# Side-chain replacements in a minibinder against ribosomal protein bL25

The starting design was a 78-residue minibinder directed at large ribosomal subunit protein bL25 from a Candidatus Uhrbacteria bacterium. All structures and binding effects reported here were predicted, not measured.

Target sequence: MEPITLRAAPRTSLGRRAQRVRGEGNIPAVVYGREMSSTPVTVSGQEFSRAYRAAGESTLLDLAVEGASVVKVLIQEVARHPITGHPIHVDFHAVSMTEKIHTRIPLKFVGVAPAVKEVGGIIVKQFDHVEVDALASALVHEIEVDLTPLARIDDVIRFRDLRVPPGITLKHDPEEIVVSVTEVTEEEVAPTPAAAPASVEVVGAKGKEGTTGEATGAEPKVEEKGKKKEKSKP

Starting design: NSYFERALEARLEIVEEYEEEGEDFYPDPYGRYVPLSYEDREIFREFLRELREALRARDLEGYRRVNRRYYELFRRRR

Backbone model:
């Protein structure tokens, strides 16, 4: 039950080059909250990756900012490099333990559904996390969904069926299905459109049907550029 | 929501710094540089442009959508 701790250093003015921060294996970040103004900090990329793997976005962690008191935070947003997947910027939301917050908690599916084991059905998970409102003190790392009640084909578990710890309110329709059991489809080979529909004209083919292959007369890059840059404002 | 707005300028400055760098390489979490191809640099540049546009429009949901969309594309390539 050790709290997850992440060390951070204050980042002087935003005039410090992001290149220099990144070249030291660090990630630029910002901490903000109800009782805290936006504070630029730097965290180790390696330490952040470990902390994020353990905490996700739903577990409080202790952010130890050099020269300041430890602050309880949630990882609010992670911007990642589109090619390497490494974080390029992190938002930390500093919370007080009495503050009500909106966050997403992952679902962990546990147990073995009798419908799968004994009847040969397959599990279809409609959600892998849930939106909640909760006090920061009531947050949990995950919500377990027990699959053992799924005894027959077409059995479902809905949001109202979830065992939610006290202090957490789900922000979903209670009738919505979280997980269901369906029959094994005899082979969707013949109607295997799965590859096709995902390639919407505009972007699904960005790199792949890409001209690098040749073309297809489809000029992928055409679609989009800039049409929208002048817009507007709200 | 107002928390995001208070950090908006810090994010925009970081995005603009990344846009200025134009680097052929990107360090991993250990500080080791990973080379990027010409095409990959173009993808990174477009990503940053989309982030900048959302931030200048004060569009929090747009910023989140850009991050999520590009991360989904990253995952599919693996």
């Amino acid at each position: 039950m050790e709290p997850i701790t992440l060390r951070a250093a204050p980042r002087t003015s935003l005039g410090r080059r992001a290149q220099r921060v990144r070249g030291e294996g660090n990630i630029p970040a910002v901490v903000y909250g109800r009782e805290m103004s936006s504070t630029p900090v730097t965290v180790s990329g390696q330490e952040f990756s470990r902390a994020y793997r353990a905490a996700g976005e739903s577990t409080l962690l202790d952010l130890a900012v050099e020269g300041a008191s430890v602050v309880k935070v949630l990882i609010q947003e992670v911007a990642r490099h589109p090619i390497t997947g490494h974080p390029i910027h992190v938002d930390f939301h500093a919370v007080s333990m009495t503050e009500k917050i909106h966050t997403r908690i992952p679902l962990k599916f546990v147990g073995v559904a009798p419908a799968v084991k004994e009847v040969g059905g397959i599990i279809v998970k409609q959600f892998d996390h849930v939106e909640v409102d909760a006090l920061a003190s009531a947050l949990v790392h995950e919500i377990e969904v027990d699959l053992t009640p799924l005894a027959r084909i077409d059995d479902v578990i809905r949001f109202r069926d979830l065992r939610v710890p006290p202090g957490i309110t789900l922000k979903h329709d209670p009738e919505e299905i979280v997980v269901s059991v369906t029959e094994v489809t005899e082979e969707e080979v013949a109607p295997t459109p799965a590859a096709a529909p995902a390639s919407v004209e505009v972007v699904g083919a960005k790199g792949k049907e890409g001209t690098t292959g040749e073309a297809t007369g489809a000029e992928p890059k055409v679609e989009e550029k800039g049409k929208k840059k002048e817009k507007s404002k709200p | 929501n107002s928390y995001f707005e208070r950090a908006l300028e810090a994010r925009l400055e970081i995005v603009e710094e990344y846009e200025e760098e134009g680097e052929d390489f990107y360090p991993d979490p250990y500080g080791r540089y990973v080379p990027l191809s010409y095409e990959d640099r173009e993808i990174f540049r477009e990503f940053l442009r989309e982030l900048r546009e959302a931030l200048r429009a004060r569009d929090l949901e747009g910023y989140r959508r850009v991050n999520r969309r590009y991360y989904e594309l990253f995952r599919r390539r693996r």

The binder's first helix ran from target Y32 and D91, past H89, to R22. Its second and third helices gathered around the target's 80–85 loop, placing several aromatic side chains against P82. Each variant was built on, and compared with, the best design so far, called the current lead. Replacements always refer to binder residues.

## Y18E

The Y18E variant was predicted to bind about as well as the current lead and was not kept. In the first helix, Y18 had packed against target R22 and I88 and hydrogen-bonded to the I88 backbone. Glutamate instead touched target A18 and formed a salt bridge with R22, which may have offset the loss.

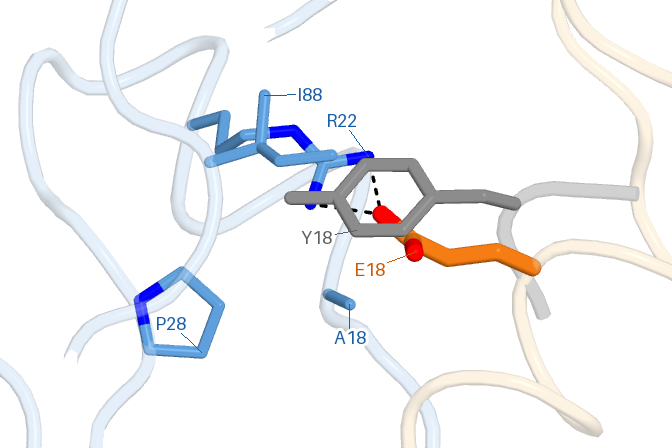
Y18E beside target A18, R22, P28 and I88, with the old side chain gray, the new one orange and target residues blue. Only one of the repeated predictions is pictured each time, with dashes for its possible hydrogen bonds; some don't hold up in repeat predictions, and the text doesn't count them.

## F47Y

Compared with the current lead, F47Y showed little change in predicted affinity and was set aside. This second-helix ring still lay against target P82 and I88. Its new hydroxyl reached the backbone of target R80, a hydrogen bond that brought no evident gain.

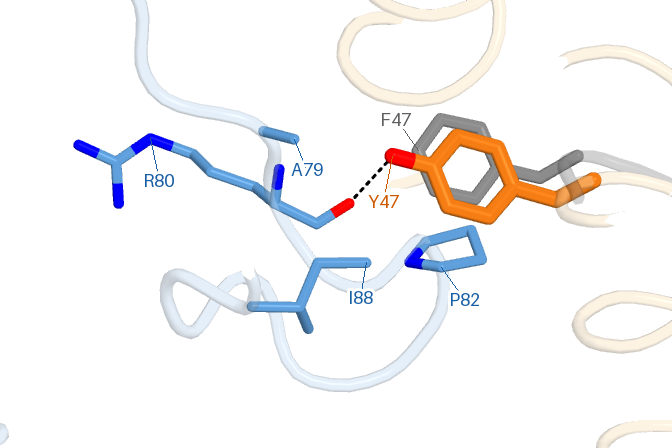
F47Y with target A79, R80, P82 and I88.

## E23R

With E23R, the binder's modelled hold loosened. The loop glutamate had no steady target contact, and arginine only grazed target Q19. The charge reversal may have been unfavorable near this arginine-rich part of the target.

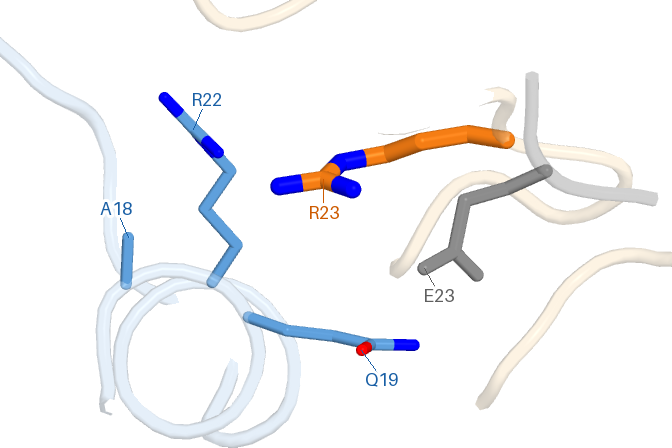
E23R near target A18, Q19 and R22, with the old binder superposed on the new pose.

## R6A, A7L and E17L

Combining R6A, A7L and E17L in the first helix gave a binder predicted to be worse. Alanine gave up R6's hydrogen bond to the target G33 backbone and, like L7, rested on target Y32. L17 packed against target A18 and R22. The pose shifted, and binder Y18 lost its backbone hydrogen bond to target I88.

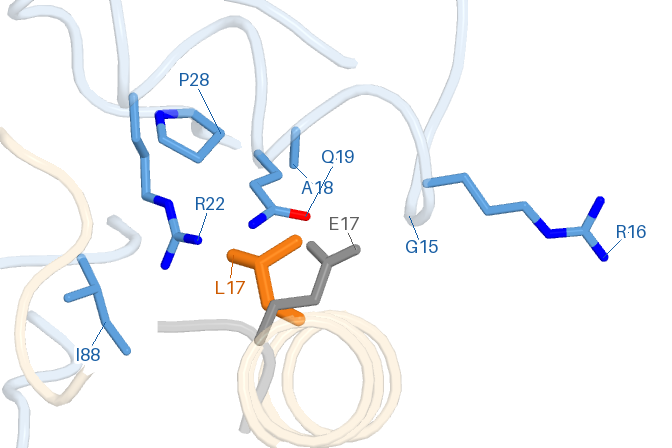
E17L with target G15, R16, A18, Q19, R22 and I88.

## Y18E, Y30N and N67S

The variant with Y18E, Y30N and N67S was predicted to bind far more loosely, and it could not be placed reliably. The original residues had touched target R22 and I88, Q46, and A79, respectively. Y18E alone had been tolerated, which implicated the other replacements or the combination.

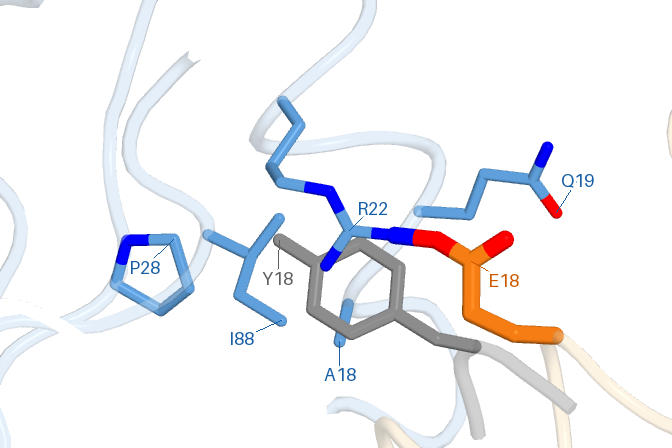
Y18E with target A18, Q19, R22, P28 and I88.

## L36F

Relative to the current lead, L36F left predicted affinity about the same and was not adopted. The larger loop residue extended its contact from target H81 to I83 and T84. However, the pose shifted and the binder lost contacts with target G45 and Q46, possibly cancelling the benefit.

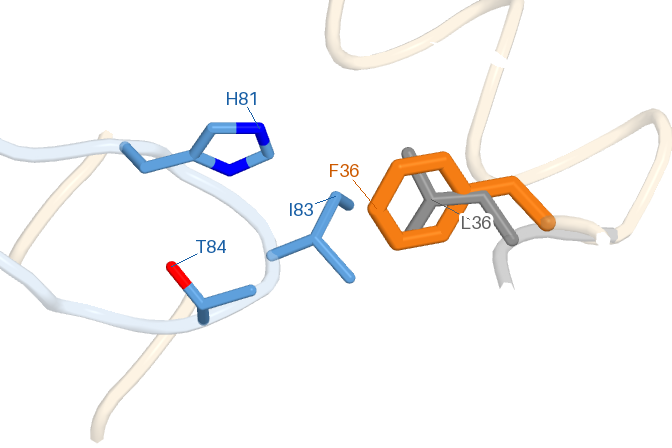
L36F against target H81, I83 and T84, with the old binder superposed on the new pose.

## A10I, E21S and N67Y

With A10I, E21S and N67Y, the predicted grip weakened. I10 gained packing against target V30 and S38. However, S21 reduced a salt bridge with target R22 to a hydrogen bond, and Y67 lost the asparagine's contact with target A79. Either loss could have contributed.

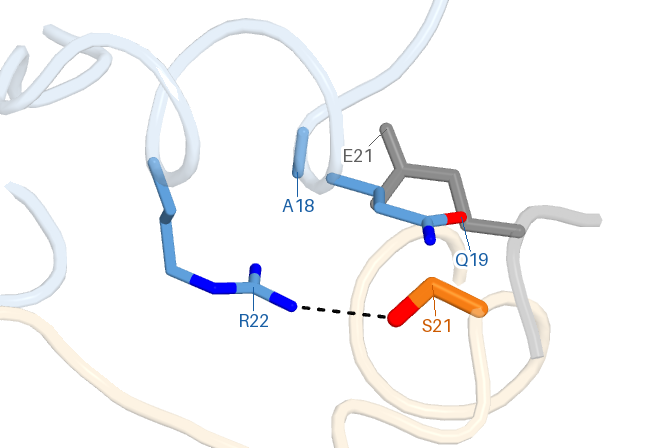
E21S with target A18, Q19 and R22.

## E9R, E13F and Y18F

E9R, E13F and Y18F together made what was probably a worse binder in the model. Position 9 stayed clear of the target, while F13 settled against target L14. F18 still packed against target I88 but lost the tyrosine's hydrogen bond and its contact with target R22.

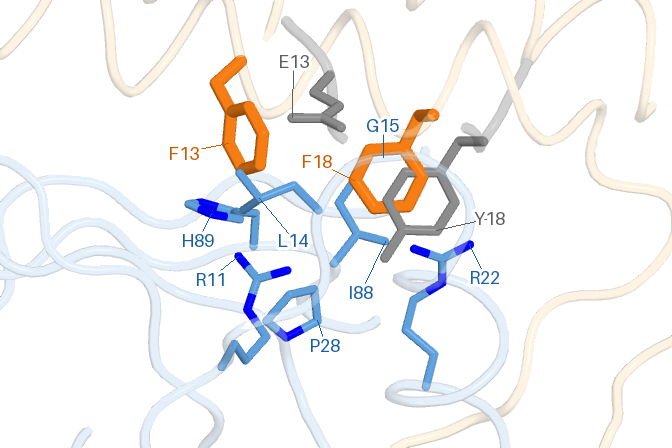
Y18F and E13F with target L14, R22, P28, I88 and H89.

## Y3R, R11Y and Y33R

The variant carrying Y3R, R11Y and Y33R was predicted to bind more loosely, in a shifted pose. R3 lacked the tyrosine's packing against target Y32 and H93. Y11 hydrogen-bonded to target D91 but gave up the salt bridge there and the hydrogen bond to Y32. Binder R33 made no steady contact.

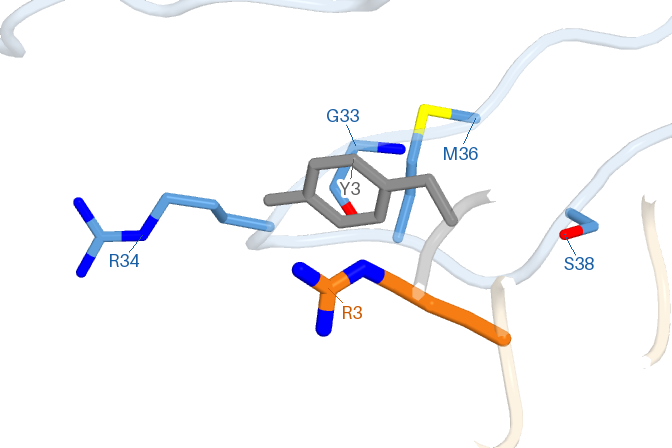
Y3R near target G33, R34, M36 and S38, with the old binder superposed on the new pose.

## Y3R, E21K and I43W

Against the current lead, Y3R, E21K and I43W produced a large loss of predicted affinity and left the pose uncertain. The set removed the ring beside target Y32, reversed the charge facing target R22 and added bulk at target P82 and I83. These effects could not be separated.

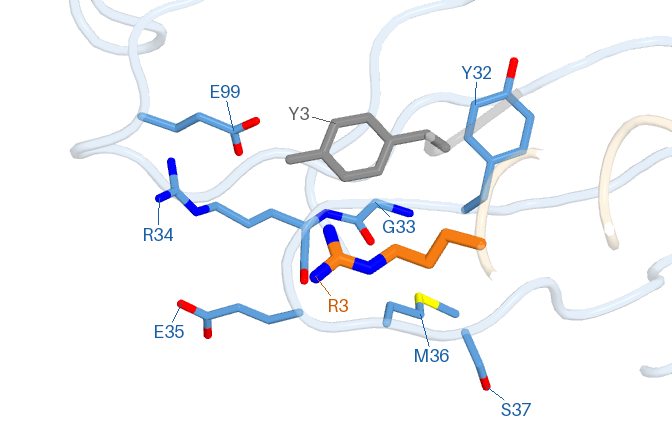
Y3R near target Y32, G33, R34 and M36, with the variant superposed on the earlier pose.

## Y18H

With Y18H, the computed hold slackened and the pose shifted. Histidine packed against and hydrogen-bonded to target R22 but no longer reached I88. Glutamate had also lost I88, so its salt bridge may have offered compensation that a largely neutral histidine could not.

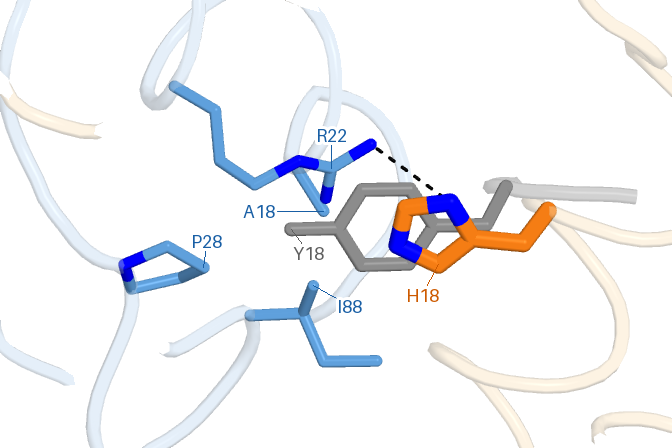
Y18H with target A18, R22, P28 and I88.

## D40E

D40E gave a binder predicted to be better, and it became the current lead. Both acids, in the second helix, packed against target I83. Elsewhere, binder R11 added packing against target D91. The longer side chain may have fitted better or stabilized the helix, but the contacts did not clearly explain the gain.

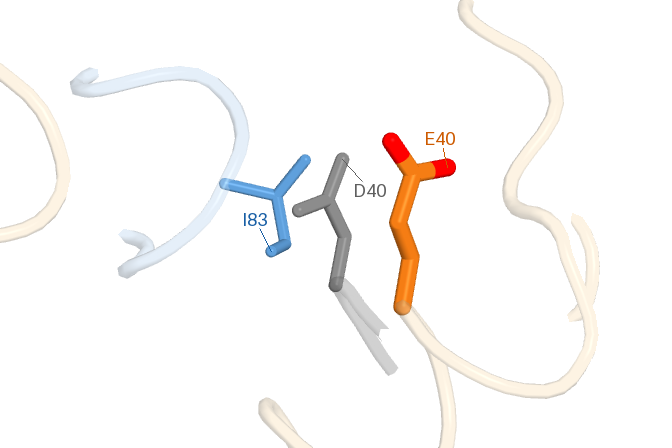
D40E beside target I83.

## G22Y, Y71E and R77F

The G22Y, Y71E and R77F variant was predicted to bind far more loosely than the D40E lead, with no dependable pose. In the third helix, Y71 had packed against target R80, and R77 had hydrogen-bonded to the target P82 backbone. Replacing G22, which had no steady contact, may also have strained its loop.

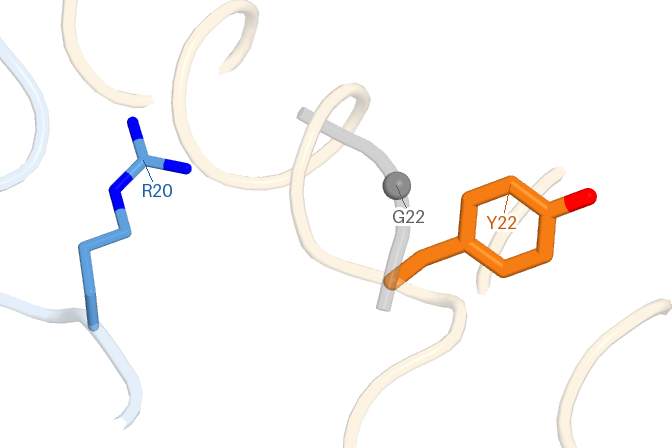
G22Y near target R20.

## E17L

In comparison with the current lead, E17L alone lost predicted affinity. Glutamate had only brushed target R11, R16, Q19 and R22, whereas leucine packed against target R17. The pose shifted, and binder Y26 lost contacts with target H81, P87 and I88. An acid apparently suited these basic surroundings even without close pairing.

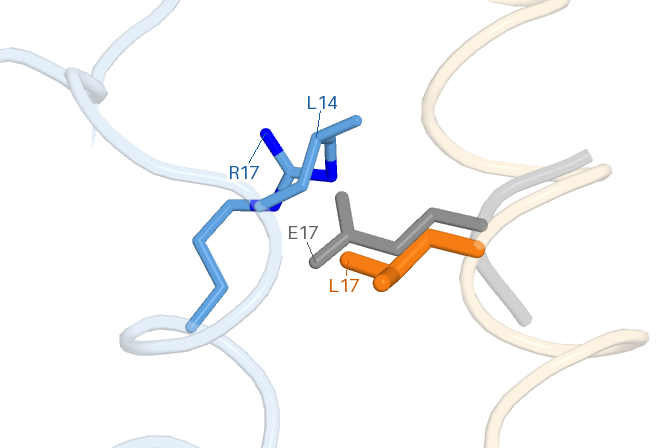
E17L near target L14 and R17, with the old binder superposed on the new pose.

## F25Y, F44W and F47Y

With F25Y, F44W and F47Y, the predicted hold tightened, and this variant became the current lead, retaining D40E. W44 kept contact with target H81 and P82 and extended to I88. Y47 again hydrogen-bonded to the target R80 backbone, while Y25 lightly touched target Q19 and R22.

The pose shifted, giving the first helix new contacts with target Q76, Y32 and R16, while binder Y26 and D28 lost some of theirs. Fuller aromatic packing was a plausible cause, but no single replacement could be credited, and F47Y alone had been neutral earlier.

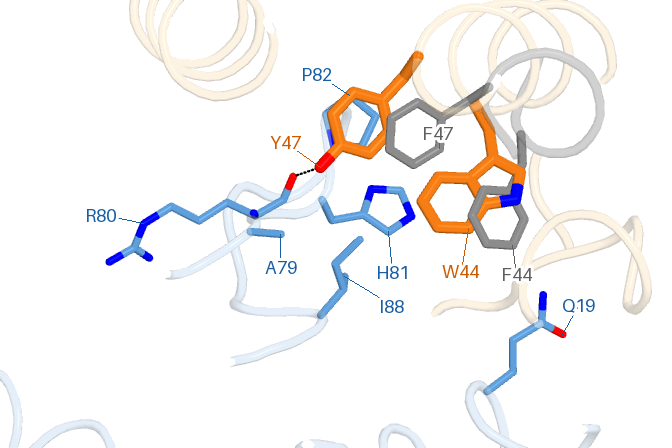
F47Y and F44W with target A79, R80, H81, P82 and I88.

## A7M, I14Q and D24N

A7M, I14Q and D24N yielded a binder predicted to be far worse. M7 stayed on target Y32, Q14 added a hydrogen bond to target H89, and N24 lost a faint contact with target Q19. The pose shifted, and binder R6 and A10 left target Y32, perhaps displaced by the bulkier methionine.

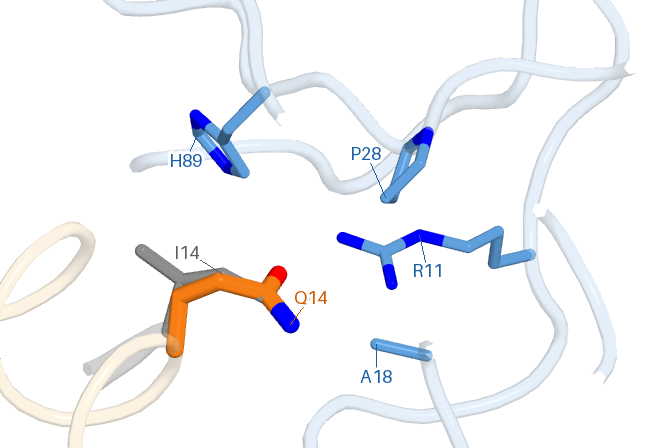
I14Q with target R11, A18, P28 and H89.

## F74H

The F74H variant was predicted to be on par with the current lead and was not retained. In the third helix, histidine exchanged packing against target I83 for hydrogen bonds to the backbone of I83 and T84, while still covering T84 and G85. The trade appeared even.

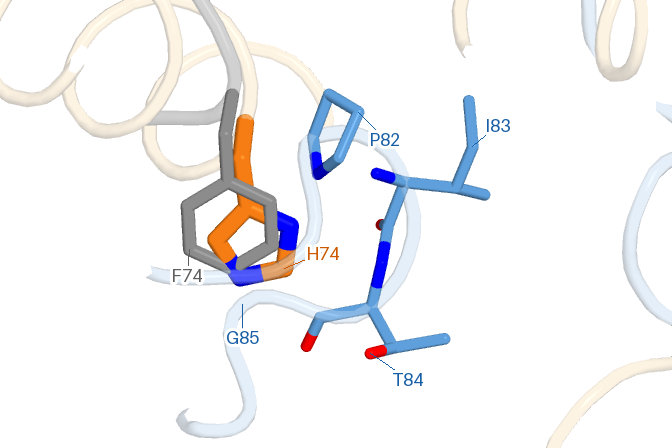
F74H with target P82, I83, T84 and G85.

## R11W, Y33L and Y71R

Compared with the current lead, R11W, Y33L and Y71R lowered predicted affinity. W11 packed against target A79, H89 and D91, but kept only a hydrogen bond in place of the D91 salt bridge. L33 touched target G23, and R71 brought a like charge close to target R80. The pose shifted, costing binder Y3 and R6 hydrogen bonds.

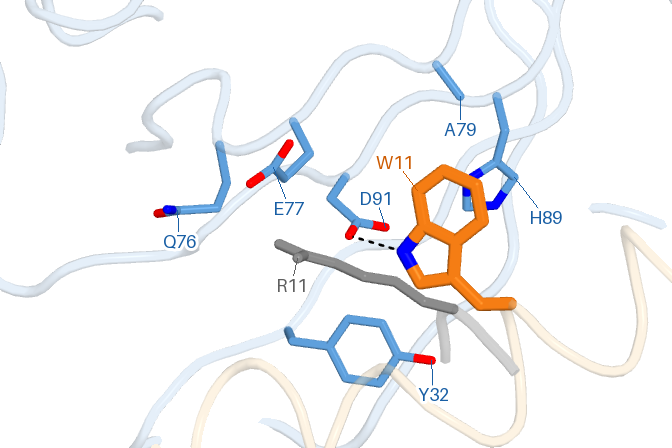
R11W with target Y32, Q76, E77, A79, H89 and D91.

## What the predictions favor against bL25

The best design carried F25Y, D40E, F44W and F47Y. It was predicted to bind far better than the starting design, with a confidently modelled interface.

Final design: NSYFERALEARLEIVEEYEEEGEDYYPDPYGRYVPLSYEEREIWREYLRELREALRARDLEGYRRVNRRYYELFRRRR

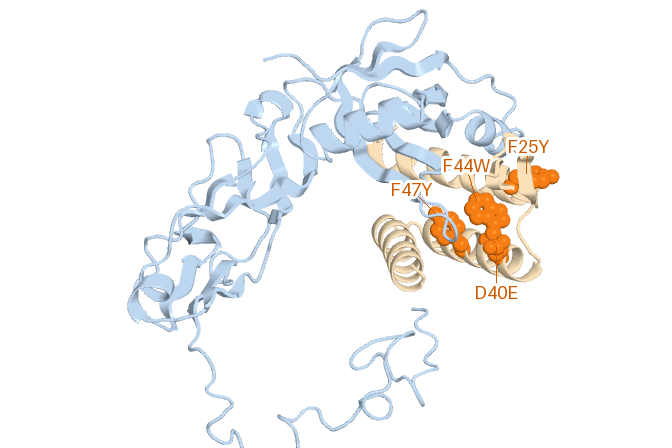
The final complex, with the target pale blue, the binder pale orange and the replaced side chains as orange spheres.

Around target P82 and I88, the predictions favored aromatic packing from binder W44, Y47 and Y70, with I43 and E40 against target I83. Binder Y71, F74 and R77 completed the contacts with that loop, and position 74 also accepted histidine.

Along the first helix, the preferred arrangement placed binder Y3, R6 and a small A7 against target Y32, R11 against target D91, and I14 against target H89. Support for these choices came from contacts and combined replacements. Near target residues 16–22, the predictions favored acids at binder positions 17, 21 and 23, and tyrosine or glutamate at 18.

Leucine at binder position 17, histidine at 18 and arginine at 23 each weakened predicted binding alone. Less certainly, the predictions argued against bulk at position 7, loss of the charge at 11, and positive side chains facing target R22 or R80.